Refining an antibody against the biofilm growth-associated repressor

An aspartate in a loop of the biofilm growth-associated repressor sits where the heavy and light chains of an antibody Fv meet, within reach of both. The site extends from this loop across neighbouring helices and strands. All structures and outcomes described here are predictions from a structural model, plausible but not verified by measurement.

Target sequence: MVGQIMRAMQNDQIVETNVMDLMQMKSRVIDVADVLKTLSHPDRLFVLCQLVDGEQGAGQLQSNSNLSQSAFSQHLTVLKKAGLVDIRKESQHVYYSLKDERVVSLISQLHNLYCH

Starting antibody: VH: EVKLHQSGAELVNPGASVKISCKAPGYTSTSKNMEWVKQRPGHGLEWIGEINLESGRTNYNEKFKDKATFTADTSSNTAYMQLSSLTSDDSAVYYCAKARIVYWGQGTTVTVSS VL: DIELTQSPSSMYASLGERVTITCKASQDVVLLLNWFQQKPGKSPKTLIYHATNLMDGVPSRFSGSGSGQDYSLIISSLEFEDMGIYYCLQQRDRKGTFGGGTKLELK

Co-folded model of the target and the binder:
């Protein structure tokens, strides 16, 4: 009687653990998918590629990207809200950088695989 | 391929300062950072820090914060490292590097005399 | 700070032998790990950048592998010109940390 009850409790605990693991994996996949959706725009991806090796001024980024000021501003807003870039203001200058080295690694691998 | 050219070897007295240059060719590269590395005979490689040639922003290894000072001349695409208060421990080969330490300069030997 | 432990510190190997050099980080470096070769009197030469990417002009016998904290440089069949000192570098935290080096000598 007691042994059967303890085994049943262990099985319930194993099932709950498996459900929690799957829910955590599904959450991580959704976060990754959101990042990939943000990266799917060619202009946004090109801006990120320019930032792999360090911060760059907003004017230079816009000029290199051949974007109007309004299109550039909209894309940078999307990248900022997605947590892919940081902004640093110094006097009259605005600099963008990749948010953290995990983003640097991601963009660098994409660049190395596809941007030859 | 990025070819970095460093200034020549330096023989200096203890307590003096030295300034090493590193020129990147006139590329339209998106790589703006220049990094500096120290190598003493038998002691391996140490990262000193970096400077962004566009913004002038610096980032120093804490061990070298009071030893090294980075500057840059954006118009000539040249970075500088000044080493101050030289001692025998500063005798080394100093490298510049770009693209997250993928491309290396030829090195500048600094010898601090006794 | 992130520490790199490079193994072995030195080794002897024969021509044609498969050589493996390891670099262990004290924390996850998210593939931001480079491999360099240095010959006496020369500047370092980058072989592999960001864990697995072979530099142009580097022989295909060189490869890199790993993720997280554990990375390897592999020479599939050792050549005479491969003698020298090999270093790894991580830049996960923007700061650079080099491994202690592996001296590779022919038997």
């Amino acid at each position: 009687m007691v042994g059967q009850i303890m085994r049943a409790m262990q099985n319930d605990q194993i099932v709950e653990t498996n459900v929690m693991d799957l829910m955590q994996m599904k959450s991580r996949v959704i976060d990754v998918a959101d990042v990939l959706k943000t990266l799917s725009h060619p202009d946004r991806l090109f801006v990120l590629c320019q930032l792999v090796d360090g911060e760059q001024g907003a004017g230079q980024l816009q000029s290199n990207s051949n974007l109007s000021q309004s299109a550039f501003s909209q894309h940078l807003t999307v990248l900022k809200k997605a947590g892919l870039v940081d902004i640093r203001k110094e006097s009259q200058h605005v600099y963008y950088s990749l948010k953290d080295e995990r983003v640097v690694s991601l963009i660098s691998q994409l660049h190395n695989l596809y941007c030859h | 391929e990025v070819k970095l050219h460093q200034s020549g070897a330096e023989l200096v007295n203890p307590g003096a300062s030295v300034k090493i240059s590193c020129k990147a060719p006139g590329y339209t590269s998106t790589s703006k950072n220049m990094e500096w590395v120290k190598q003493r005979p038998g002691h391996g490689l140490e990262w000193i820090g970096e400077i962004n040639l566009e913004s002038g922003r610096t980032n120093y290894n804490e061990k070298f914060k009071d030893k090294a000072t980075f500057t840059a001349d954006t118009s000539s695409n040249t970075a500088y490292m000044q080493l101050s208060s030289l001692t025998s421990d500063d005798s080394a080969v100093y490298y510049c590097a770009k693209a997250r330490i993928v491309y290396w300069g030829q090195g500048t030997t600094v010898t601090v005399s006794s | 700070d992130i520490e790199l432990t490079q193994s072995p510190s030195s080794m002897y190997a024969s021509l044609g032998e498969r050589v493996t050099i390891t670099c262990k980080a004290s924390q996850d470096v998210v593939l931001l790990l480079n491999w360099f070769q240095q010959k006496p009197g020369k500047s370092p030469k980058t072989l592999i950048y960001h864990a697995t990417n072979l530099m142009d002009g580097v022989p295909s016998r060189f490869s890199g592998s790993g993720s997280g904290q554990d990375y390897s440089l592999i020479i599939s069949s050792l050549e005479f010109e491969d003698m020298g000192i090999y270093y790894c570098l991580q830049q996960r935290d923007r700061k650079g940390t080099f491994g202690g080096g592996t001296k590779l000598e022919l038997k």

Antibody residues carry the prefix H: for the heavy chain or L: for the light chain, and target residues, such as that aspartate, Asp53, carry none. Numbering is sequential along each chain and follows no antibody scheme. Each mutant is made from the running best, initially the starting antibody, and compared with it.

Changing L:Val30 to Ile, in CDR-L1, is predicted to improve binding. The valine offers only a backbone hydrogen bond to Ser105. Isoleucine keeps that bond and also rests against Glu101 and Arg102, probably because its extra carbon reaches the nonpolar stems of these charged side chains. Nearby, L:Leu32 shifts from Glu101 to Val104, and L:Arg94 loses a hydrogen bond to the Asp53 backbone. This mutant becomes the running best.

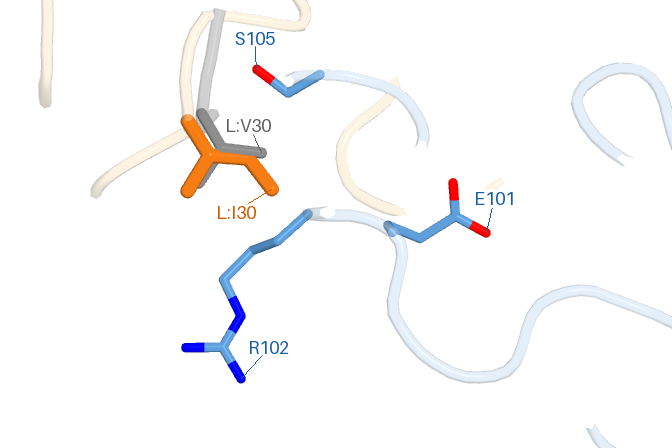
L:Val30 to Ile, with the old side chain in gray, the new one in orange, and target residues Glu101, Arg102 and Ser105 in blue. In every panel, a dashed line is a polar contact in that particular model; a bond that most other predictions lack is treated as absent in the text.

H:Ser29 to Ile, in CDR-H1, leaves predicted affinity about where it was. The serine has no lasting contact with the target, whereas isoleucine lies against Asn64 and bonds through its backbone to Gln56. H:Asn33 and H:Arg100 gain backbone hydrogen bonds to Asp53, but H:Glu35 also comes close to that aspartate, and repulsion between the acids may offset the gains. The running best is unchanged.

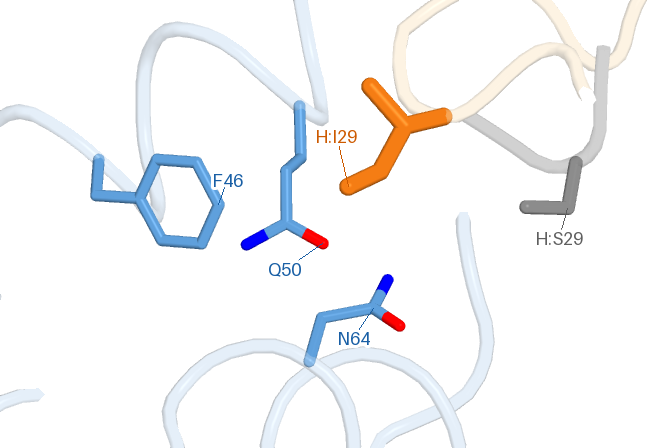
H:Ser29 to Ile near Phe46, Gln50 and Asn64, with the old antibody laid onto the new pose.

Replacing H:Glu54 with Ala, in CDR-H2, is predicted to weaken binding. The glutamate lies along Gln56 and hydrogen bonds to the backbone of Gly57. Alanine appears too short for either role and only grazes Tyr95. H:Arg57 also loses its packing against Glu55, and L:Leu32 slips back from Val104 to Glu101. The glutamate stays.

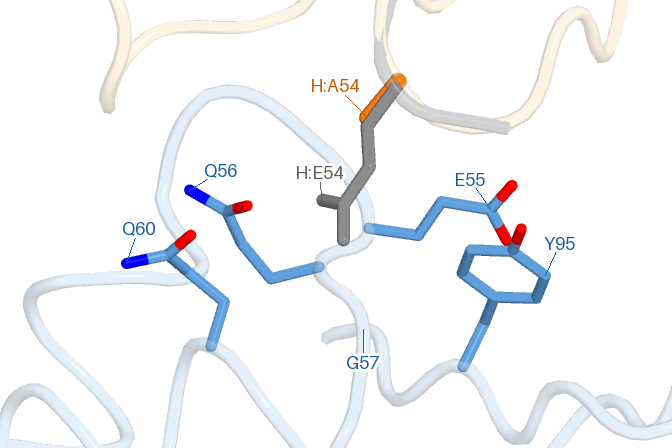
H:Glu54 to Ala, with Gln56, Gly57 and Tyr95.

With H:Ser55 to Lys, also in CDR-H2, predicted affinity falls sharply. The serine hydrogen bonds to Glu55 and sits against Tyr95. A lysine might seem a natural partner for Glu55, but the mutant cannot be placed reliably on the target, so its contacts are unknown. A long, positive side chain may be too crowded here, or be repelled by Arg88. The replacement is dropped.

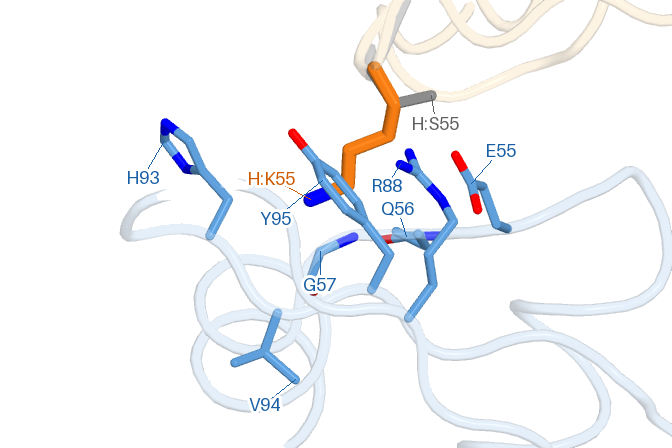
H:Ser55 to Lys, laid onto the earlier design's pose, with Glu55, Arg88 and Tyr95.

L:Ile30 to Arg is predicted to impair binding severely. Isoleucine fits against Glu101 and Arg102, while the arginine mutant has no trustworthy pose. Although arginine could in principle pair with Glu101, it would also bring bulk and positive charge next to Arg102, in a spot that seems to suit compact nonpolar packing. Isoleucine is retained.

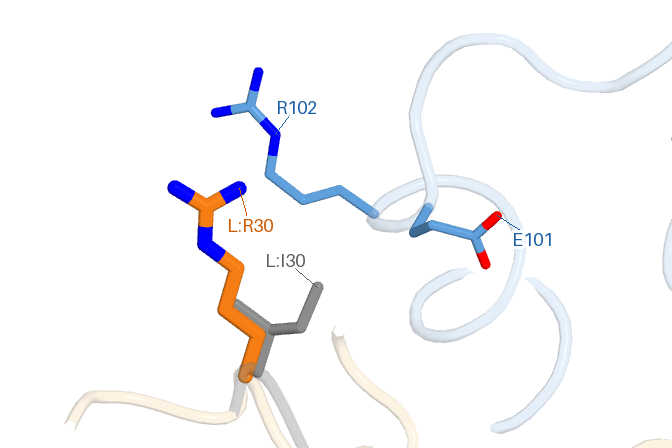
L:Ile30 to Arg, superimposed on the earlier design's pose, beside Glu101 and Arg102.

H:Lys32 to Ile, in CDR-H1, is about level with the running best by the score. Either side chain leans on Gln56, which suggests that this contact uses the lysine's hydrocarbon stem and has little need of its charge. H:Arg57 stops packing against Glu55, at no evident cost. The replacement is not carried forward.

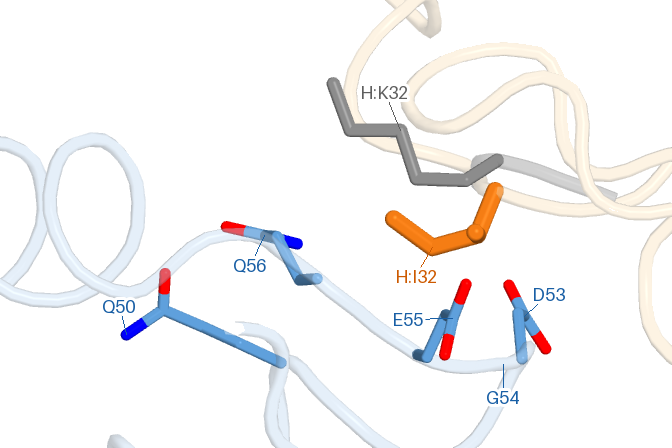
H:Lys32 to Ile, with Gln50 and the target loop from Asp53 to Gln56.

Changing L:Asp93 to Gly, in CDR-L3, is predicted to strengthen binding. The aspartate makes no stable contact, but the glycine backbone hydrogen bonds to Glu101. The heavy chain responds too: H:Lys32 forms a backbone-to-backbone hydrogen bond with Asp53, and the H:Ala99 backbone bonds to the same residue, although H:Glu35 moves near its negative charge. Removing an acid near Glu101 may relieve repulsion, and the flexibility of glycine may let the loop settle closer. This mutant, carrying L:Ile30 and L:Gly93, is the new running best.

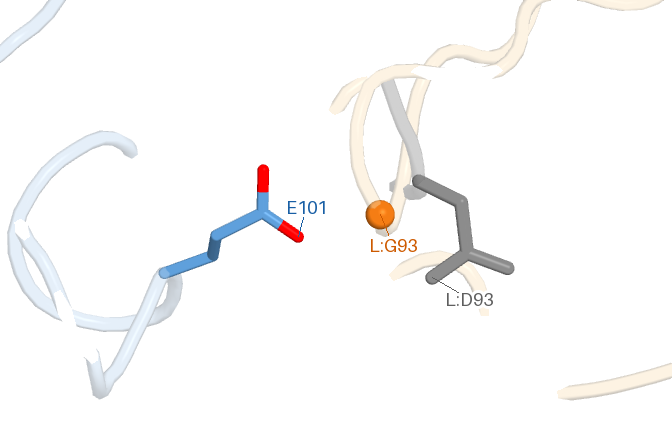
L:Asp93 to Gly, beside Glu101.

H:Asn52 to His, in CDR-H2, is inferior by the score. Histidine preserves the asparagine's hydrogen bond to the Glu55 backbone and adds packing on that residue. Elsewhere, H:Thr30 gains a bond to Gln56 and L:Arg94 a bond to the Asp53 backbone. However, H:Ser31, H:Lys32 and H:Asn33 all lose hydrogen bonds to Asp53. The larger ring seems to gain its local contact at the expense of CDR-H1, and the asparagine is kept.

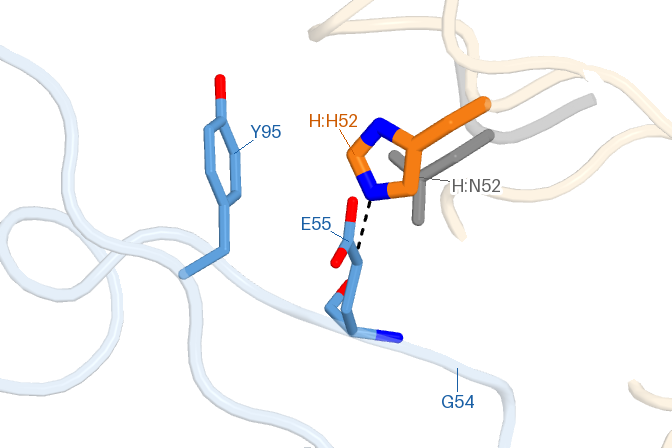
H:Asn52 to His, with Gly54, Glu55 and Tyr95.

When L:Arg94 is changed to Val, in CDR-L3, predicted affinity falls steeply. In the running best this arginine forms a salt bridge with Asp53. No dependable binding arrangement emerges for the mutant, plausibly because a short, neutral side chain cannot supply that charge pairing. The arginine remains.

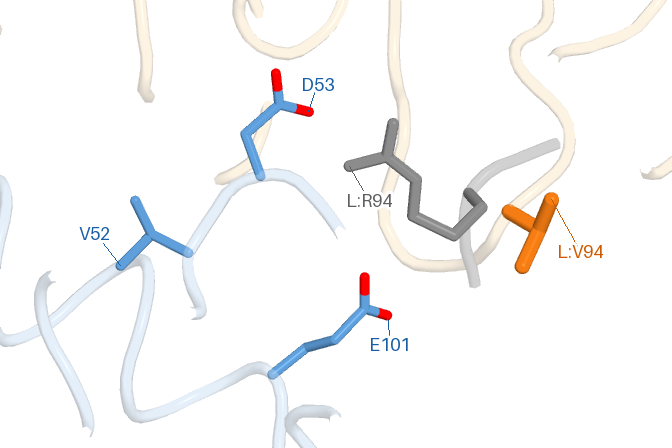
L:Arg94 to Val, laid onto the earlier design's pose, with Val52, Asp53 and Glu101.

H:Arg100 to Trp, in CDR-H3, is predicted to weaken binding greatly. The arginine spans loop and helix, hydrogen bonding to the Val52 backbone, forming a salt bridge with Glu101 and lying against Val104. The mutant's position on the target is uncertain. Tryptophan offers ample packing surface, but its rigid, uncharged ring probably cannot reproduce this combination, and it is not adopted.

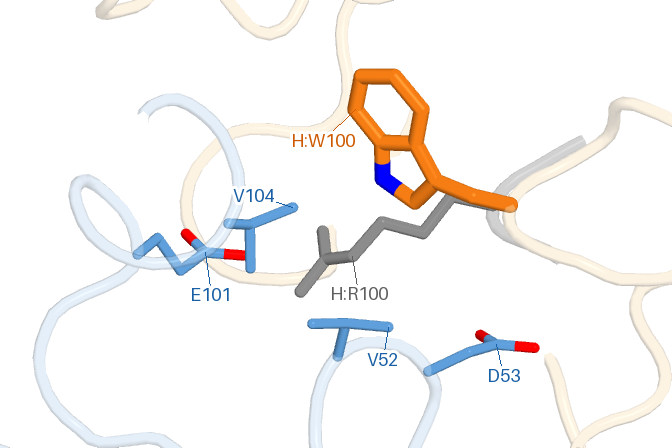
H:Arg100 to Trp, overlaid on the earlier design's pose, with Val52, Asp53, Glu101 and Val104.

L:Ile30 to Ser is far inferior by the score. No convincing complex is predicted, so the new contacts cannot be read. Serine could still offer the backbone bond to Ser105, but it has little surface to set against Glu101 and Arg102. Taken with the valine and arginine results, this points to a preference for a branched hydrophobic residue, and isoleucine stays.

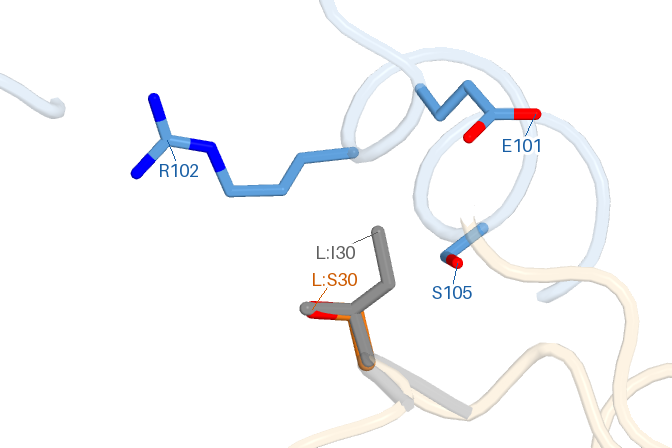
L:Ile30 to Ser, laid onto the earlier design's pose, with Glu101, Arg102 and Ser105.

Replacing H:Glu54 with Gln makes no appreciable difference to predicted binding. Glutamine keeps both the packing against Gln56 and the hydrogen bond to the Gly57 backbone, though H:Asn33 no longer packs against Asp53. Set beside the alanine mutant, this suggests that reach and hydrogen bonding matter more here than charge. The running best keeps its glutamate.

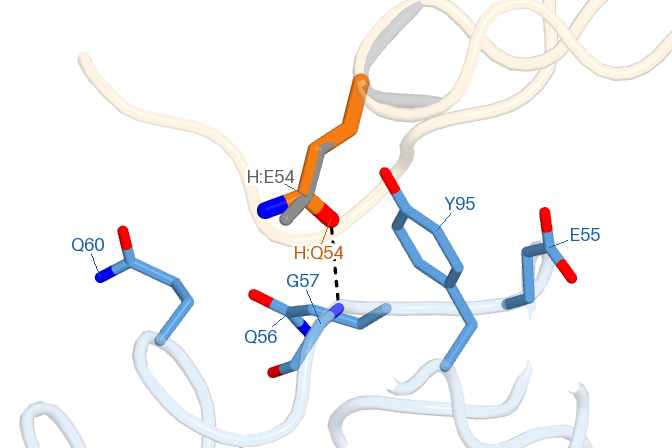
H:Glu54 to Gln, with Gln56, Gly57 and Tyr95.

With L:Thr52 to Val, in CDR-L2, predicted affinity holds roughly steady. Valine has a similar shape but no hydroxyl, so the threonine's hydrogen bond to Gln109 gives way to slight contact with Gln109 and Asn112. That bond apparently adds little, perhaps because water can serve the glutamine equally well. Threonine is retained.

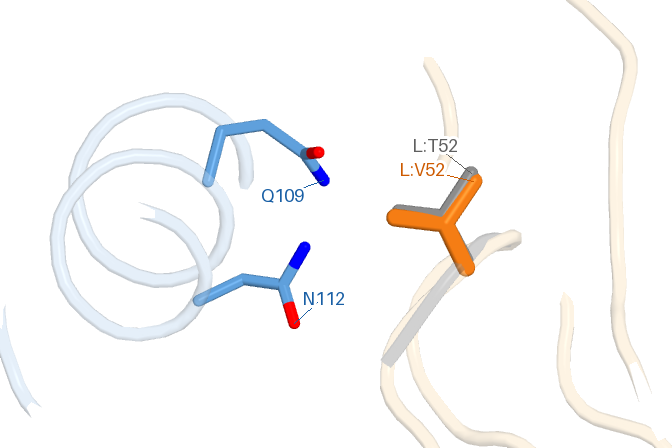
L:Thr52 to Val, beside Gln109 and Asn112.

L:Thr52 to Ser is likewise about even by the score. Serine gives up the methyl group and keeps the hydrogen bond to Gln109, while H:Thr30 gains contact with Gln50. Neither the methyl nor the hydroxyl of this threonine seems essential alone, and the running best stands.

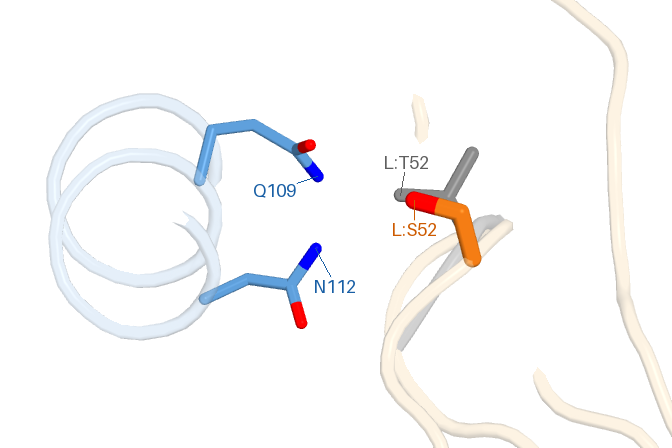
L:Thr52 to Ser, beside Gln109 and Asn112.

Changing H:Asn33 to Thr, in CDR-H1, is predicted to impair binding by a wide margin. The asparagine nestles against Asp53 and shares a backbone-to-backbone hydrogen bond with it. Threonine bonds to the Asp53 backbone through its side chain instead. H:Lys32 still bonds to Asp53 but loses its backbone pairing, and H:Ser31 loses its packing there. Branching close to the main chain may distort the loop, a cost that the withdrawal of H:Glu35 from Asp53 does not appear to repay. The asparagine stays.

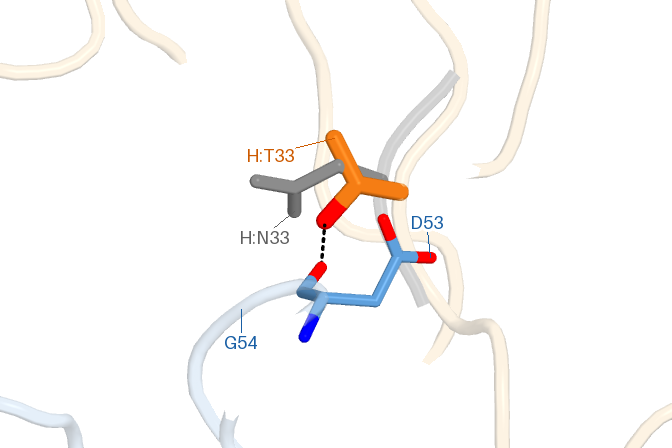
H:Asn33 to Thr, with Asp53 and Gly54.

With L:Arg94 to Lys, predicted affinity falls a long way. Lysine preserves the positive charge, yet it loses the salt bridge to Asp53 and finds no persistent contact of its own. The backbone bonds from H:Lys32, H:Asn33 and H:Ala99 to Asp53 disappear as well. Since valine and lysine both fare badly, the position probably needs the reach and flat, forked guanidinium group of arginine, which is kept.

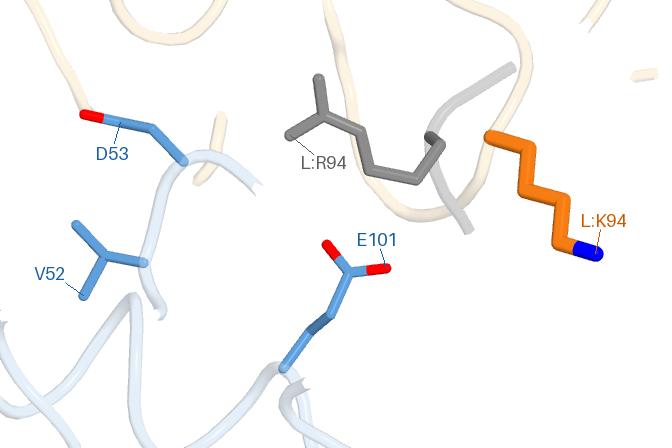
L:Arg94 to Lys, with Val52, Asp53 and Glu101.

H:Ser29 to Ile, now made in an antibody carrying L:Gly93, is predicted to improve binding. The serine again has no steady partner, and isoleucine again bonds through its backbone to Gln56. This time its side chain rests on Phe46 rather than Asn64, and H:Arg100 gains packing against Asp53. An aromatic ring is probably a better partner for isoleucine than a polar amide. The earlier, neutral mutant differs only at L:93, so the glycine appears to change what this heavy chain position can contribute. The replacement is carried forward.

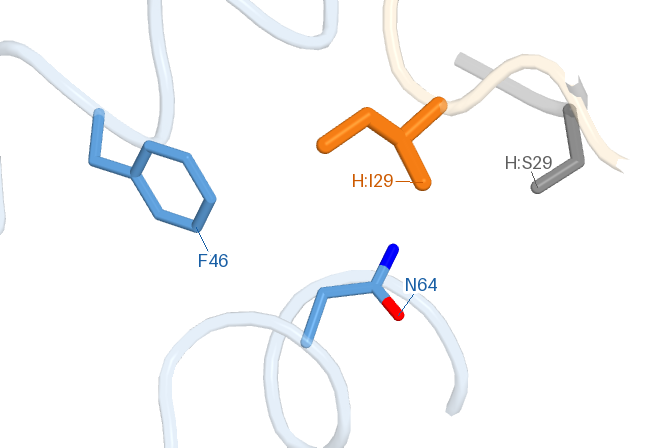
H:Ser29 to Ile near Phe46 and Asn64, with the old antibody laid onto the new pose.

The best design overall combines L:Val30 to Ile, L:Asp93 to Gly and H:Ser29 to Ile. It is far superior to the starting antibody by the score, and its interface is predicted with confidence.

Final antibody: VH: EVKLHQSGAELVNPGASVKISCKAPGYTITSKNMEWVKQRPGHGLEWIGEINLESGRTNYNEKFKDKATFTADTSSNTAYMQLSSLTSDDSAVYYCAKARIVYWGQGTTVTVSS VL: DIELTQSPSSMYASLGERVTITCKASQDVILLLNWFQQKPGKSPKTLIYHATNLMDGVPSRFSGSGSGQDYSLIISSLEFEDMGIYYCLQQRGRKGTFGGGTKLELK

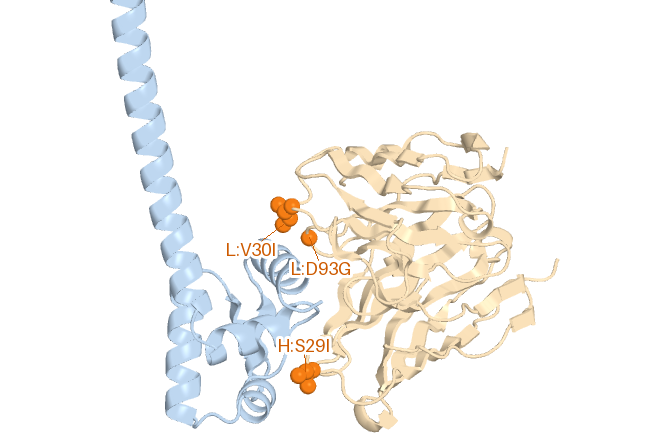
The whole final complex, with the target in pale blue, the antibody in pale orange and the side chains that differ from the start as orange spheres.

Against this target, the predictions favor a binder that surrounds Asp53, with backbone hydrogen bonds from H:Lys32, H:Asn33 and H:Ala99 and a salt bridge from arginine at L:94. They favor another arginine at H:100 to link that loop to Glu101 and Val104. Along Glu55 to Gly57, the preferred side chains are polar: asparagine at H:52, a small serine at H:55, and glutamate or glutamine at H:54. Isoleucine suits L:30, against Glu101 and Arg102, and also suits H:29, against Phe46, once glycine occupies L:93. H:32 and L:52 tolerate the replacements tried.

The predictions argue against long positive side chains at H:55 or L:30, against alanine at H:54 or serine at L:30, and against replacing the arginine at H:100 or L:94, even with lysine in the latter case. They also disfavor histidine at H:52 and threonine at H:33, which make contacts of their own but loosen the modelled hold of CDR-H1 on Asp53.